Designing a nanobody against a RelE/StbE family toxin

One helical lysine stands out at this site, touched by all three binding loops of the starting nanobody. It belongs to the target, a type II toxin-antitoxin mRNA interferase of the RelE/StbE family from Bdellovibrionales. All structures and binding effects here are computed, and only experiments could confirm them.

Target: MTQIRNTKKCKKRFKKDIERGLFSREDLIVLKLWAKEMEEFGPKYIEDSYEWRDHALERQWQGYRASCFSTSGRIIYKIIDEKTVEICEVERITPDHDYKK

Starting binder: QVQLQESGGGLVQPGGSLRLSCAASGFTIEKNTMGWFRQAPGKEREFVAASSQLFGKTNYADSVKGRFTISTDNAKNTVYLQMNSLNSGDTAVYYCAAELFYTRDYSSPENYDYWGQGTQVTVSS

Numbering runs sequentially along each chain, not by an antibody scheme. That lysine is target Lys32.

1. Problem: How does p.Phe101Leu in the binder's CDR3 affect the starting design? Solution: Predicted affinity is lower. Phe101 contacts a largely hydrophobic target pocket of Asn6, Phe14, Leu31, Trp34, Ala35, Ile75 and Ile93. The variant cannot be placed reliably, so leucine's contacts are unknown. Phenylalanine stays.

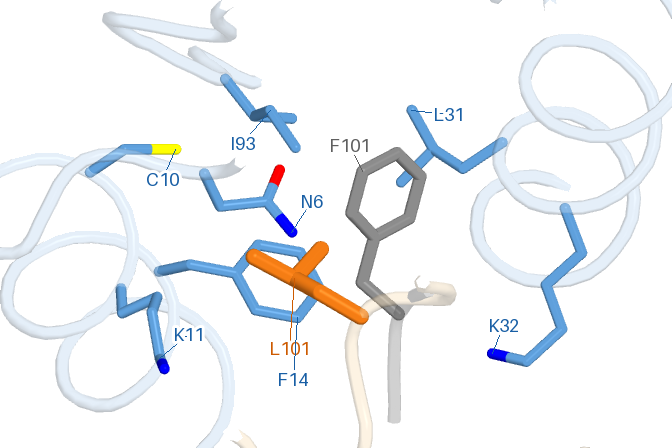
Mutation p.Phe101Leu, with the old side chain gray, the new one orange, and target residues including Phe14, Leu31 and Ile93 blue. These views use one predicted model apiece and draw its polar contacts as dashes; a bond that most other predictions lack is treated as absent in the text.

2. Problem: What does p.Phe55Leu do in CDR2? Solution: The modelled interaction gets weaker. Phe55 rests against target Ala35 and Lys36. Leucine may cover this helical surface less well, but its binding geometry is uncertain. The mutation is dropped.

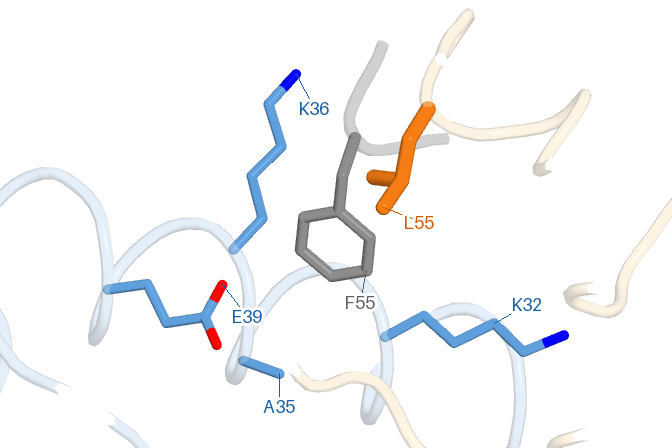
Mutation p.Phe55Leu near target Ala35 and Lys36.

3. Problem: What follows from the neighboring p.Leu54Phe? Solution: Predicted affinity is higher. Leucine contacts target Lys32, while phenylalanine also reaches Leu33, probably burying more nonpolar surface. This becomes the best design so far.

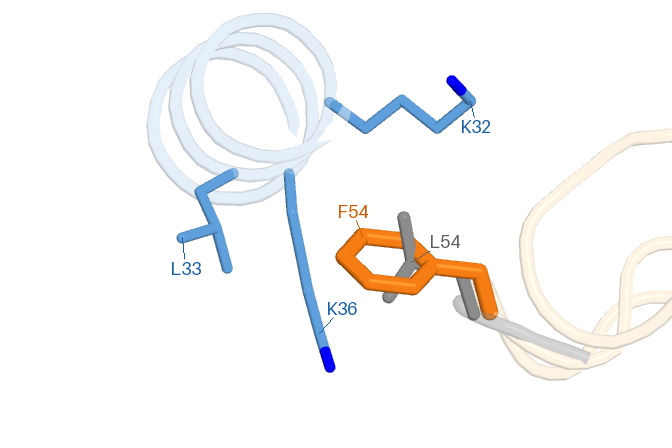
Mutation p.Leu54Phe beside target Lys32, Leu33 and Lys36.

4. Problem: How does p.Lys31Leu + p.Thr103Ser, in CDR1 and CDR3, fare? Solution: The modelled interaction gets stronger, and both are kept. Binder Lys31 only grazes target Lys32, whereas leucine lies against Arg25 and Ile29 and makes a backbone hydrogen bond to Lys32. Ser103 gives up threonine's hydrogen bond to the target Ile4 backbone. Neither mutation can be credited alone.

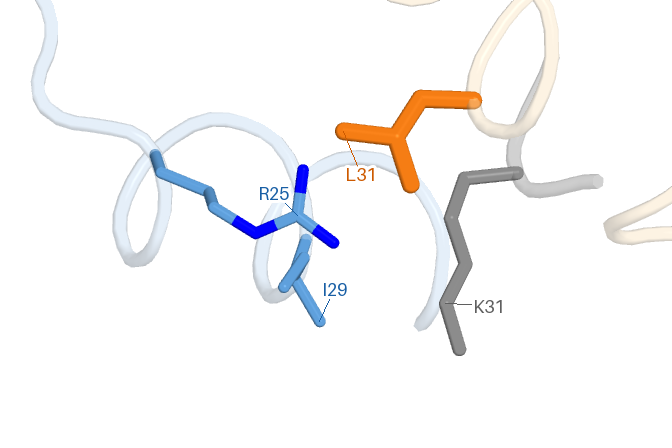
Mutation p.Lys31Leu beside target Arg25 and Ile29.

5. Problem: What is the effect of p.Tyr102Ile in CDR3? Solution: Predicted affinity is lower, so tyrosine stays. Isoleucine still touches target Ile4 and Ala35, but loses tyrosine's contact with Glu39 and its hydrogen bonds to Glu39 and Asn6. Nonpolar contact alone seems insufficient here.

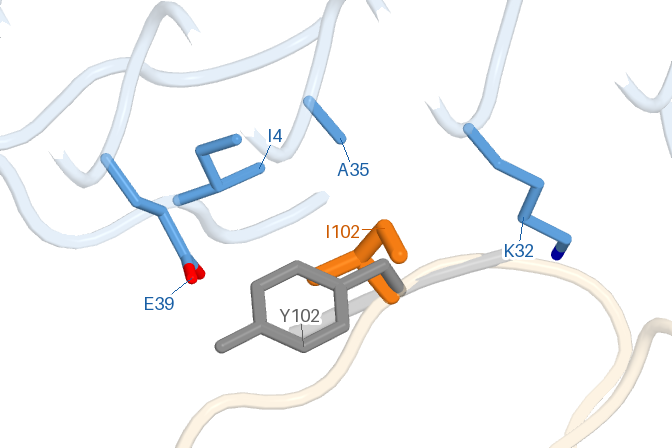
Mutation p.Tyr102Ile among target Ile4, Ala35 and Glu39.

6. Problem: What does p.Phe101Leu do in the best design so far? Solution: The modelled interaction gets stronger, and leucine is adopted. It keeps target Phe14 and Ile93, adds Asn6, and gives up Leu31, Ala35 and Ile75. These contacts do not explain the gain, but the contrast with variant 1 suggests that the intervening mutations matter.

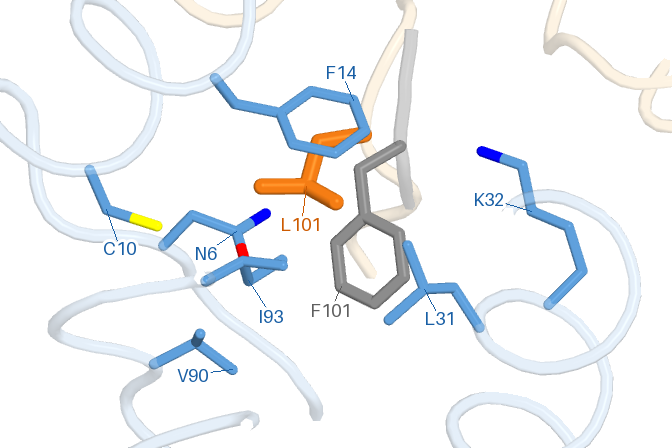
Mutation p.Phe101Leu among target Asn6, Phe14 and Ile93.

7. Problem: How does p.Asn32Tyr + p.Leu101Val, in CDR1 and CDR3, compare? Solution: Predicted affinity is much lower, and neither is kept. Binder Tyr32, like asparagine, only brushes the target. Val101 trades target Ile93 for Lys11, and binder Lys57 loses its salt bridge to target Glu39. This variant cannot separate the two mutations' effects.

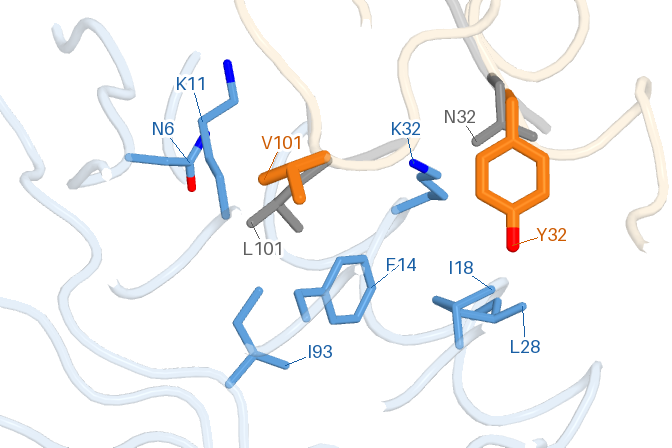
Mutations p.Asn32Tyr + p.Leu101Val near target Phe14, Lys32 and Ile93.

8. Problem: What happens with p.Phe55Trp? Solution: The modelled interaction gets much weaker, so Phe55 remains. Tryptophan keeps target Lys32 and Lys36 but loses Ala35. The binder's Lys57 salt bridge also goes, as do Leu100's contacts with target Phe14 and Lys15, suggesting that the larger ring shifts the binder.

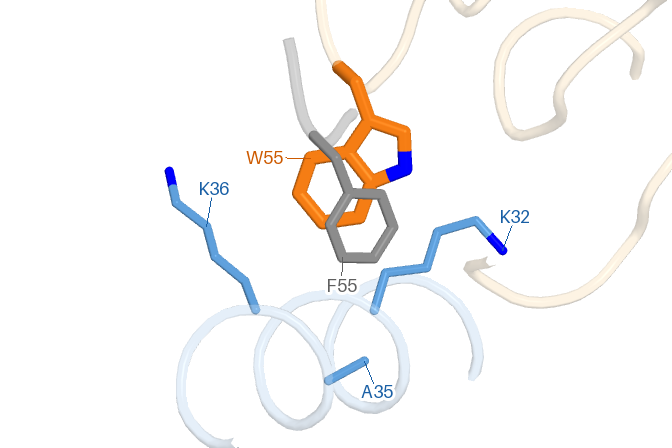
Mutation p.Phe55Trp beside target Lys32, Ala35 and Lys36.

9. Problem: What does p.Leu100Phe + p.Tyr102Met do in CDR3? Solution: It leaves predicted affinity much lower and is discarded. Phe100 touches target Ile18 instead of Phe14 and Lys15. Met102 retains only target Ala35, losing tyrosine's hydrogen bonds. Either mutation, or both, could be responsible.

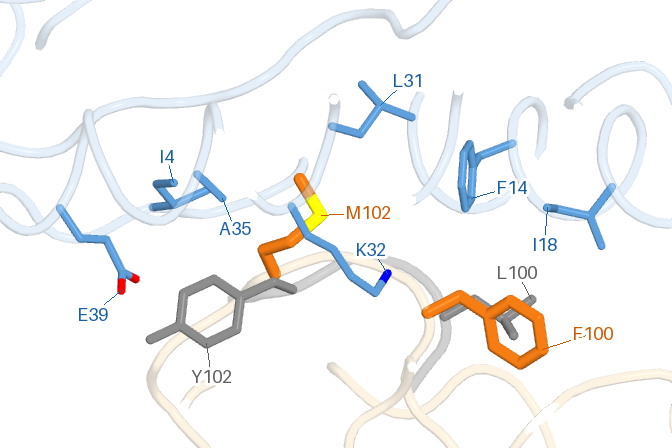
Mutations p.Leu100Phe + p.Tyr102Met near target Phe14, Ile18, Ala35 and Glu39.

10. Problem: How does p.Leu100Ile fare? Solution: The modelled interaction gets stronger, and isoleucine is carried forward. It preserves the contacts with target Phe14 and Lys15 and the backbone hydrogen bond to Lys32, while adding Ile18. Branching nearer the backbone apparently suits this helix face.

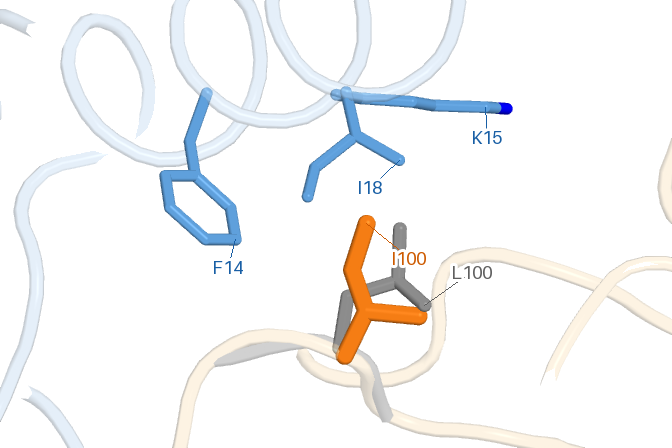
Mutation p.Leu100Ile beside target Phe14, Lys15 and Ile18.

11. Problem: What follows from p.Leu101Phe? Solution: Predicted affinity is much lower, so leucine stays. The ring adds target Leu31, Trp34, Ala35 and Ile75 but loses Lys11, and the backbone hydrogen bond between binder Arg104 and target Ile4 disappears. Accommodating the ring may displace the loop, though the contacts do not clearly explain so large a drop.

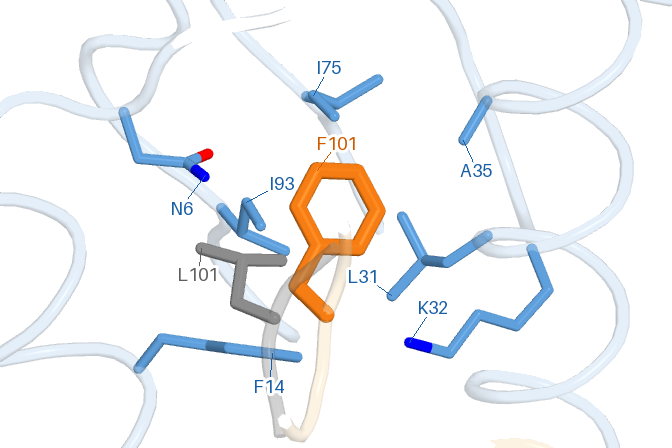
Mutation p.Leu101Phe among target Phe14, Leu31, Ile75 and Ile93.

12. Problem: What is the effect of p.Glu99Asp in CDR3? Solution: The modelled interaction gets much weaker, and glutamate is retained. Both acids have only marginal contact with target Lys11, so the effect is probably indirect. Binder Lys57, Ile100 and Arg104 lose their links to target Glu39, Ile18 and Ile4, respectively.

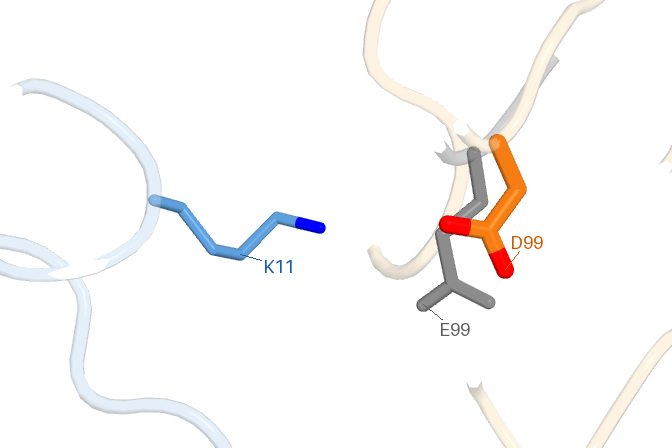
Mutation p.Glu99Asp near target Lys11.

13. Problem: How does p.Phe54Ala compare? Solution: Predicted affinity is much lower, so the ring stays. Phenylalanine covers target Lys32 and Leu33, whereas alanine scarcely reaches Lys32 and Lys36. A methyl group seems too small for this surface.

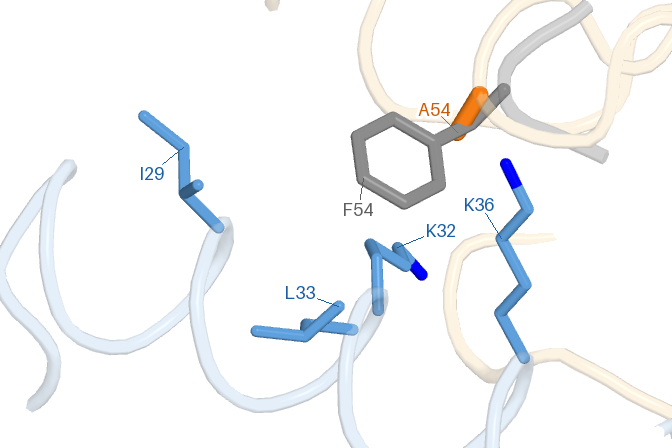
Mutation p.Phe54Ala near target Lys32, Leu33 and Lys36.

14. Problem: What happens with p.Tyr102Glu? Solution: The modelled interaction gets much weaker, and the variant is set aside. Glutamate forms a salt bridge with target Lys32 but forfeits tyrosine's contacts with Ile4, Asn6 and Glu39. Its charge may also be repelled by target Glu39.

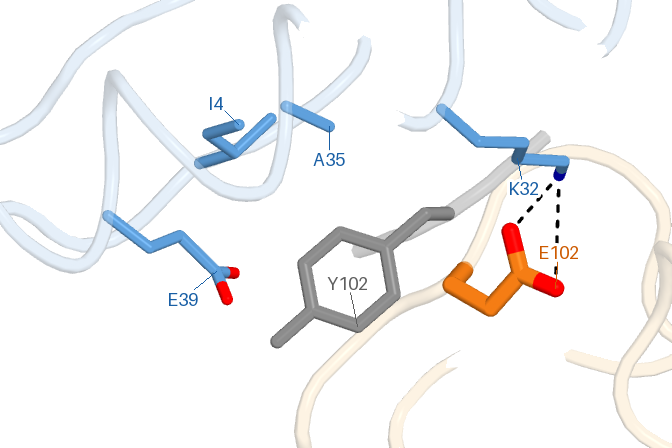
Mutation p.Tyr102Glu among target Ile4, Lys32 and Glu39.

15. Problem: What does p.Leu101Val do alone? Solution: Predicted affinity is much lower, and leucine remains. Valine keeps target Asn6, Lys11 and Phe14 but appears too short to reach Ile93. Binder Lys57's salt bridge and Arg104's backbone hydrogen bond are lost too. This mutation could therefore account for the outcome of variant 7.

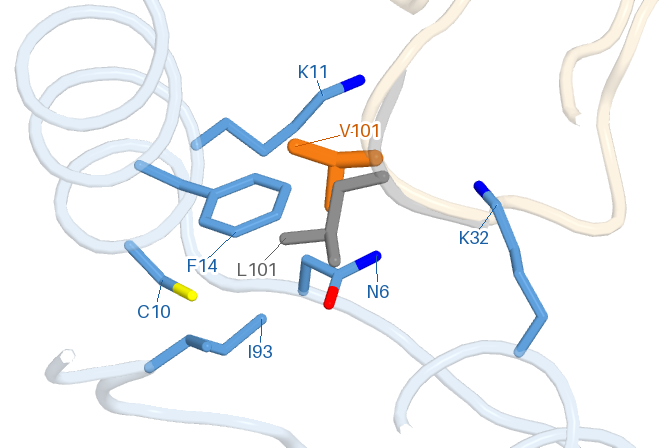
Mutation p.Leu101Val among target Asn6, Lys11, Phe14 and Ile93.

16. Problem: How does p.Phe54Leu + p.Ile100Leu fare? Solution: The modelled interaction gets much weaker, so neither reversion is kept. Leu54 loses target Leu33, and Leu100 loses target Lys15. This agrees with variants 3 and 10, although each mutation's share is unknown.

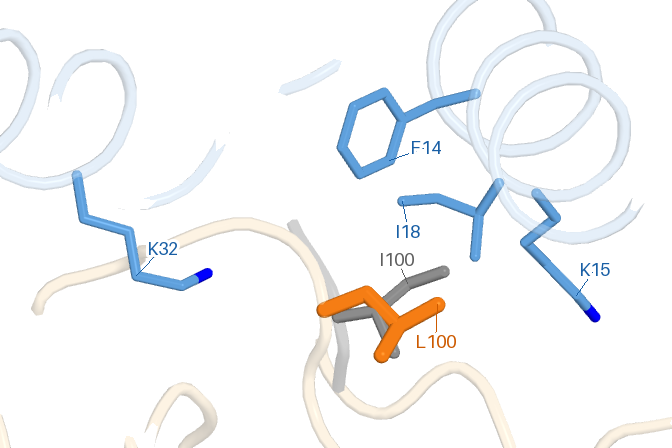
Mutation p.Ile100Leu beside target Phe14, Lys15 and Ile18.

17. Problem: What follows from p.Arg104Ser in CDR3? Solution: Predicted affinity is higher, making this the best design so far. Serine preserves the contact with target Gln3 and the backbone pairing with Ile4, and adds hydrogen bonds to the Ile4 backbone and Glu39. A short side chain with a hydroxyl seems well placed beside this strand.

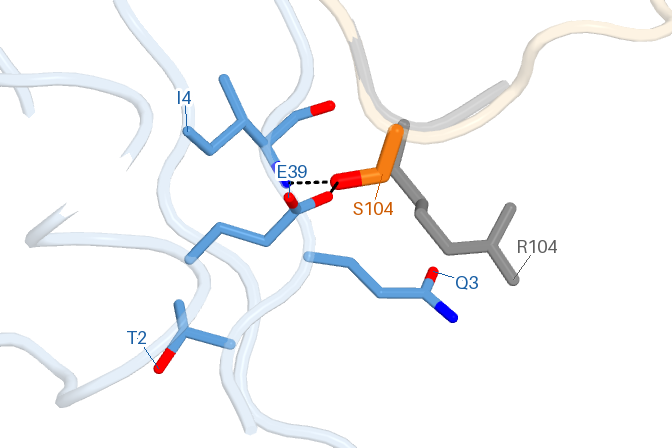
Mutation p.Arg104Ser near target Gln3, Ile4 and Glu39.

18. Problem: What is the effect of p.Leu101Tyr? Solution: Predicted affinity is about unchanged, and leucine stays. Tyrosine keeps target Phe14 and Ile93 and exchanges Asn6 and Lys11 for Leu31, Lys32, Ala35 and Ile75. It also hydrogen-bonds to the target Leu31 backbone, while binder Ile100 loses its bond to target Lys32. The gains and losses may cancel.

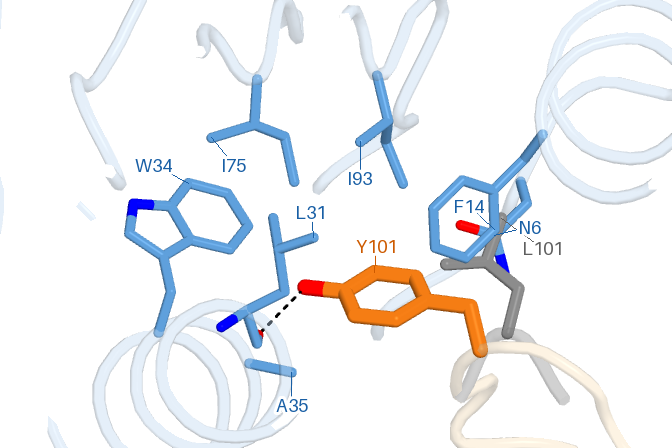
Mutation p.Leu101Tyr among target Phe14, Leu31, Ile75 and Ile93.

The best design overall is variant 17, carrying p.Lys31Leu + p.Leu54Phe + p.Leu100Ile + p.Phe101Leu + p.Thr103Ser + p.Arg104Ser. Its predicted affinity is much higher than the starting design's, and its interface is modelled with confidence.

Final binder: QVQLQESGGGLVQPGGSLRLSCAASGFTIELNTMGWFRQAPGKEREFVAASSQFFGKTNYADSVKGRFTISTDNAKNTVYLQMNSLNSGDTAVYYCAAEILYSSDYSSPENYDYWGQGTQVTVSS

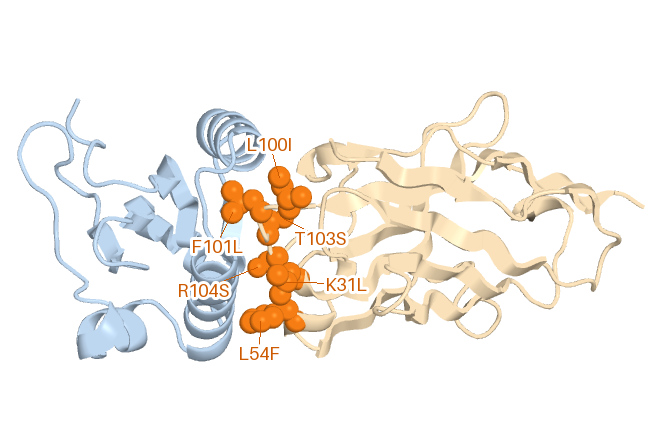
The final complex, with the target pale blue, the binder pale orange, and side chains that differ from the start as orange spheres.

For this target, the predictions favor a CDR3 that combines nonpolar fit with hydrogen bonds. Binder Ile100 lies on target Phe14 and Lys15, and binder Leu101 reaches target Ile93, with tyrosine a comparable alternative. Binder Tyr102 and Ser104 offer hydroxyls to target Glu39 and backbone bonds to the nearby strand. In CDR2, they favor phenylalanines at 54 and 55 against the target's Lys32 helix, with binder Lys57 paired to target Glu39. Binder Leu31 and Ser103 are supported only as a pair.

The predictions disfavor smaller side chains at binder position 54, leucine or tryptophan at 55, aspartate at 99, valine at 101, and isoleucine or glutamate at 102. Phenylalanine at 101 is preferred to leucine in the starting design, but disfavored in the later ones despite its wider contacts.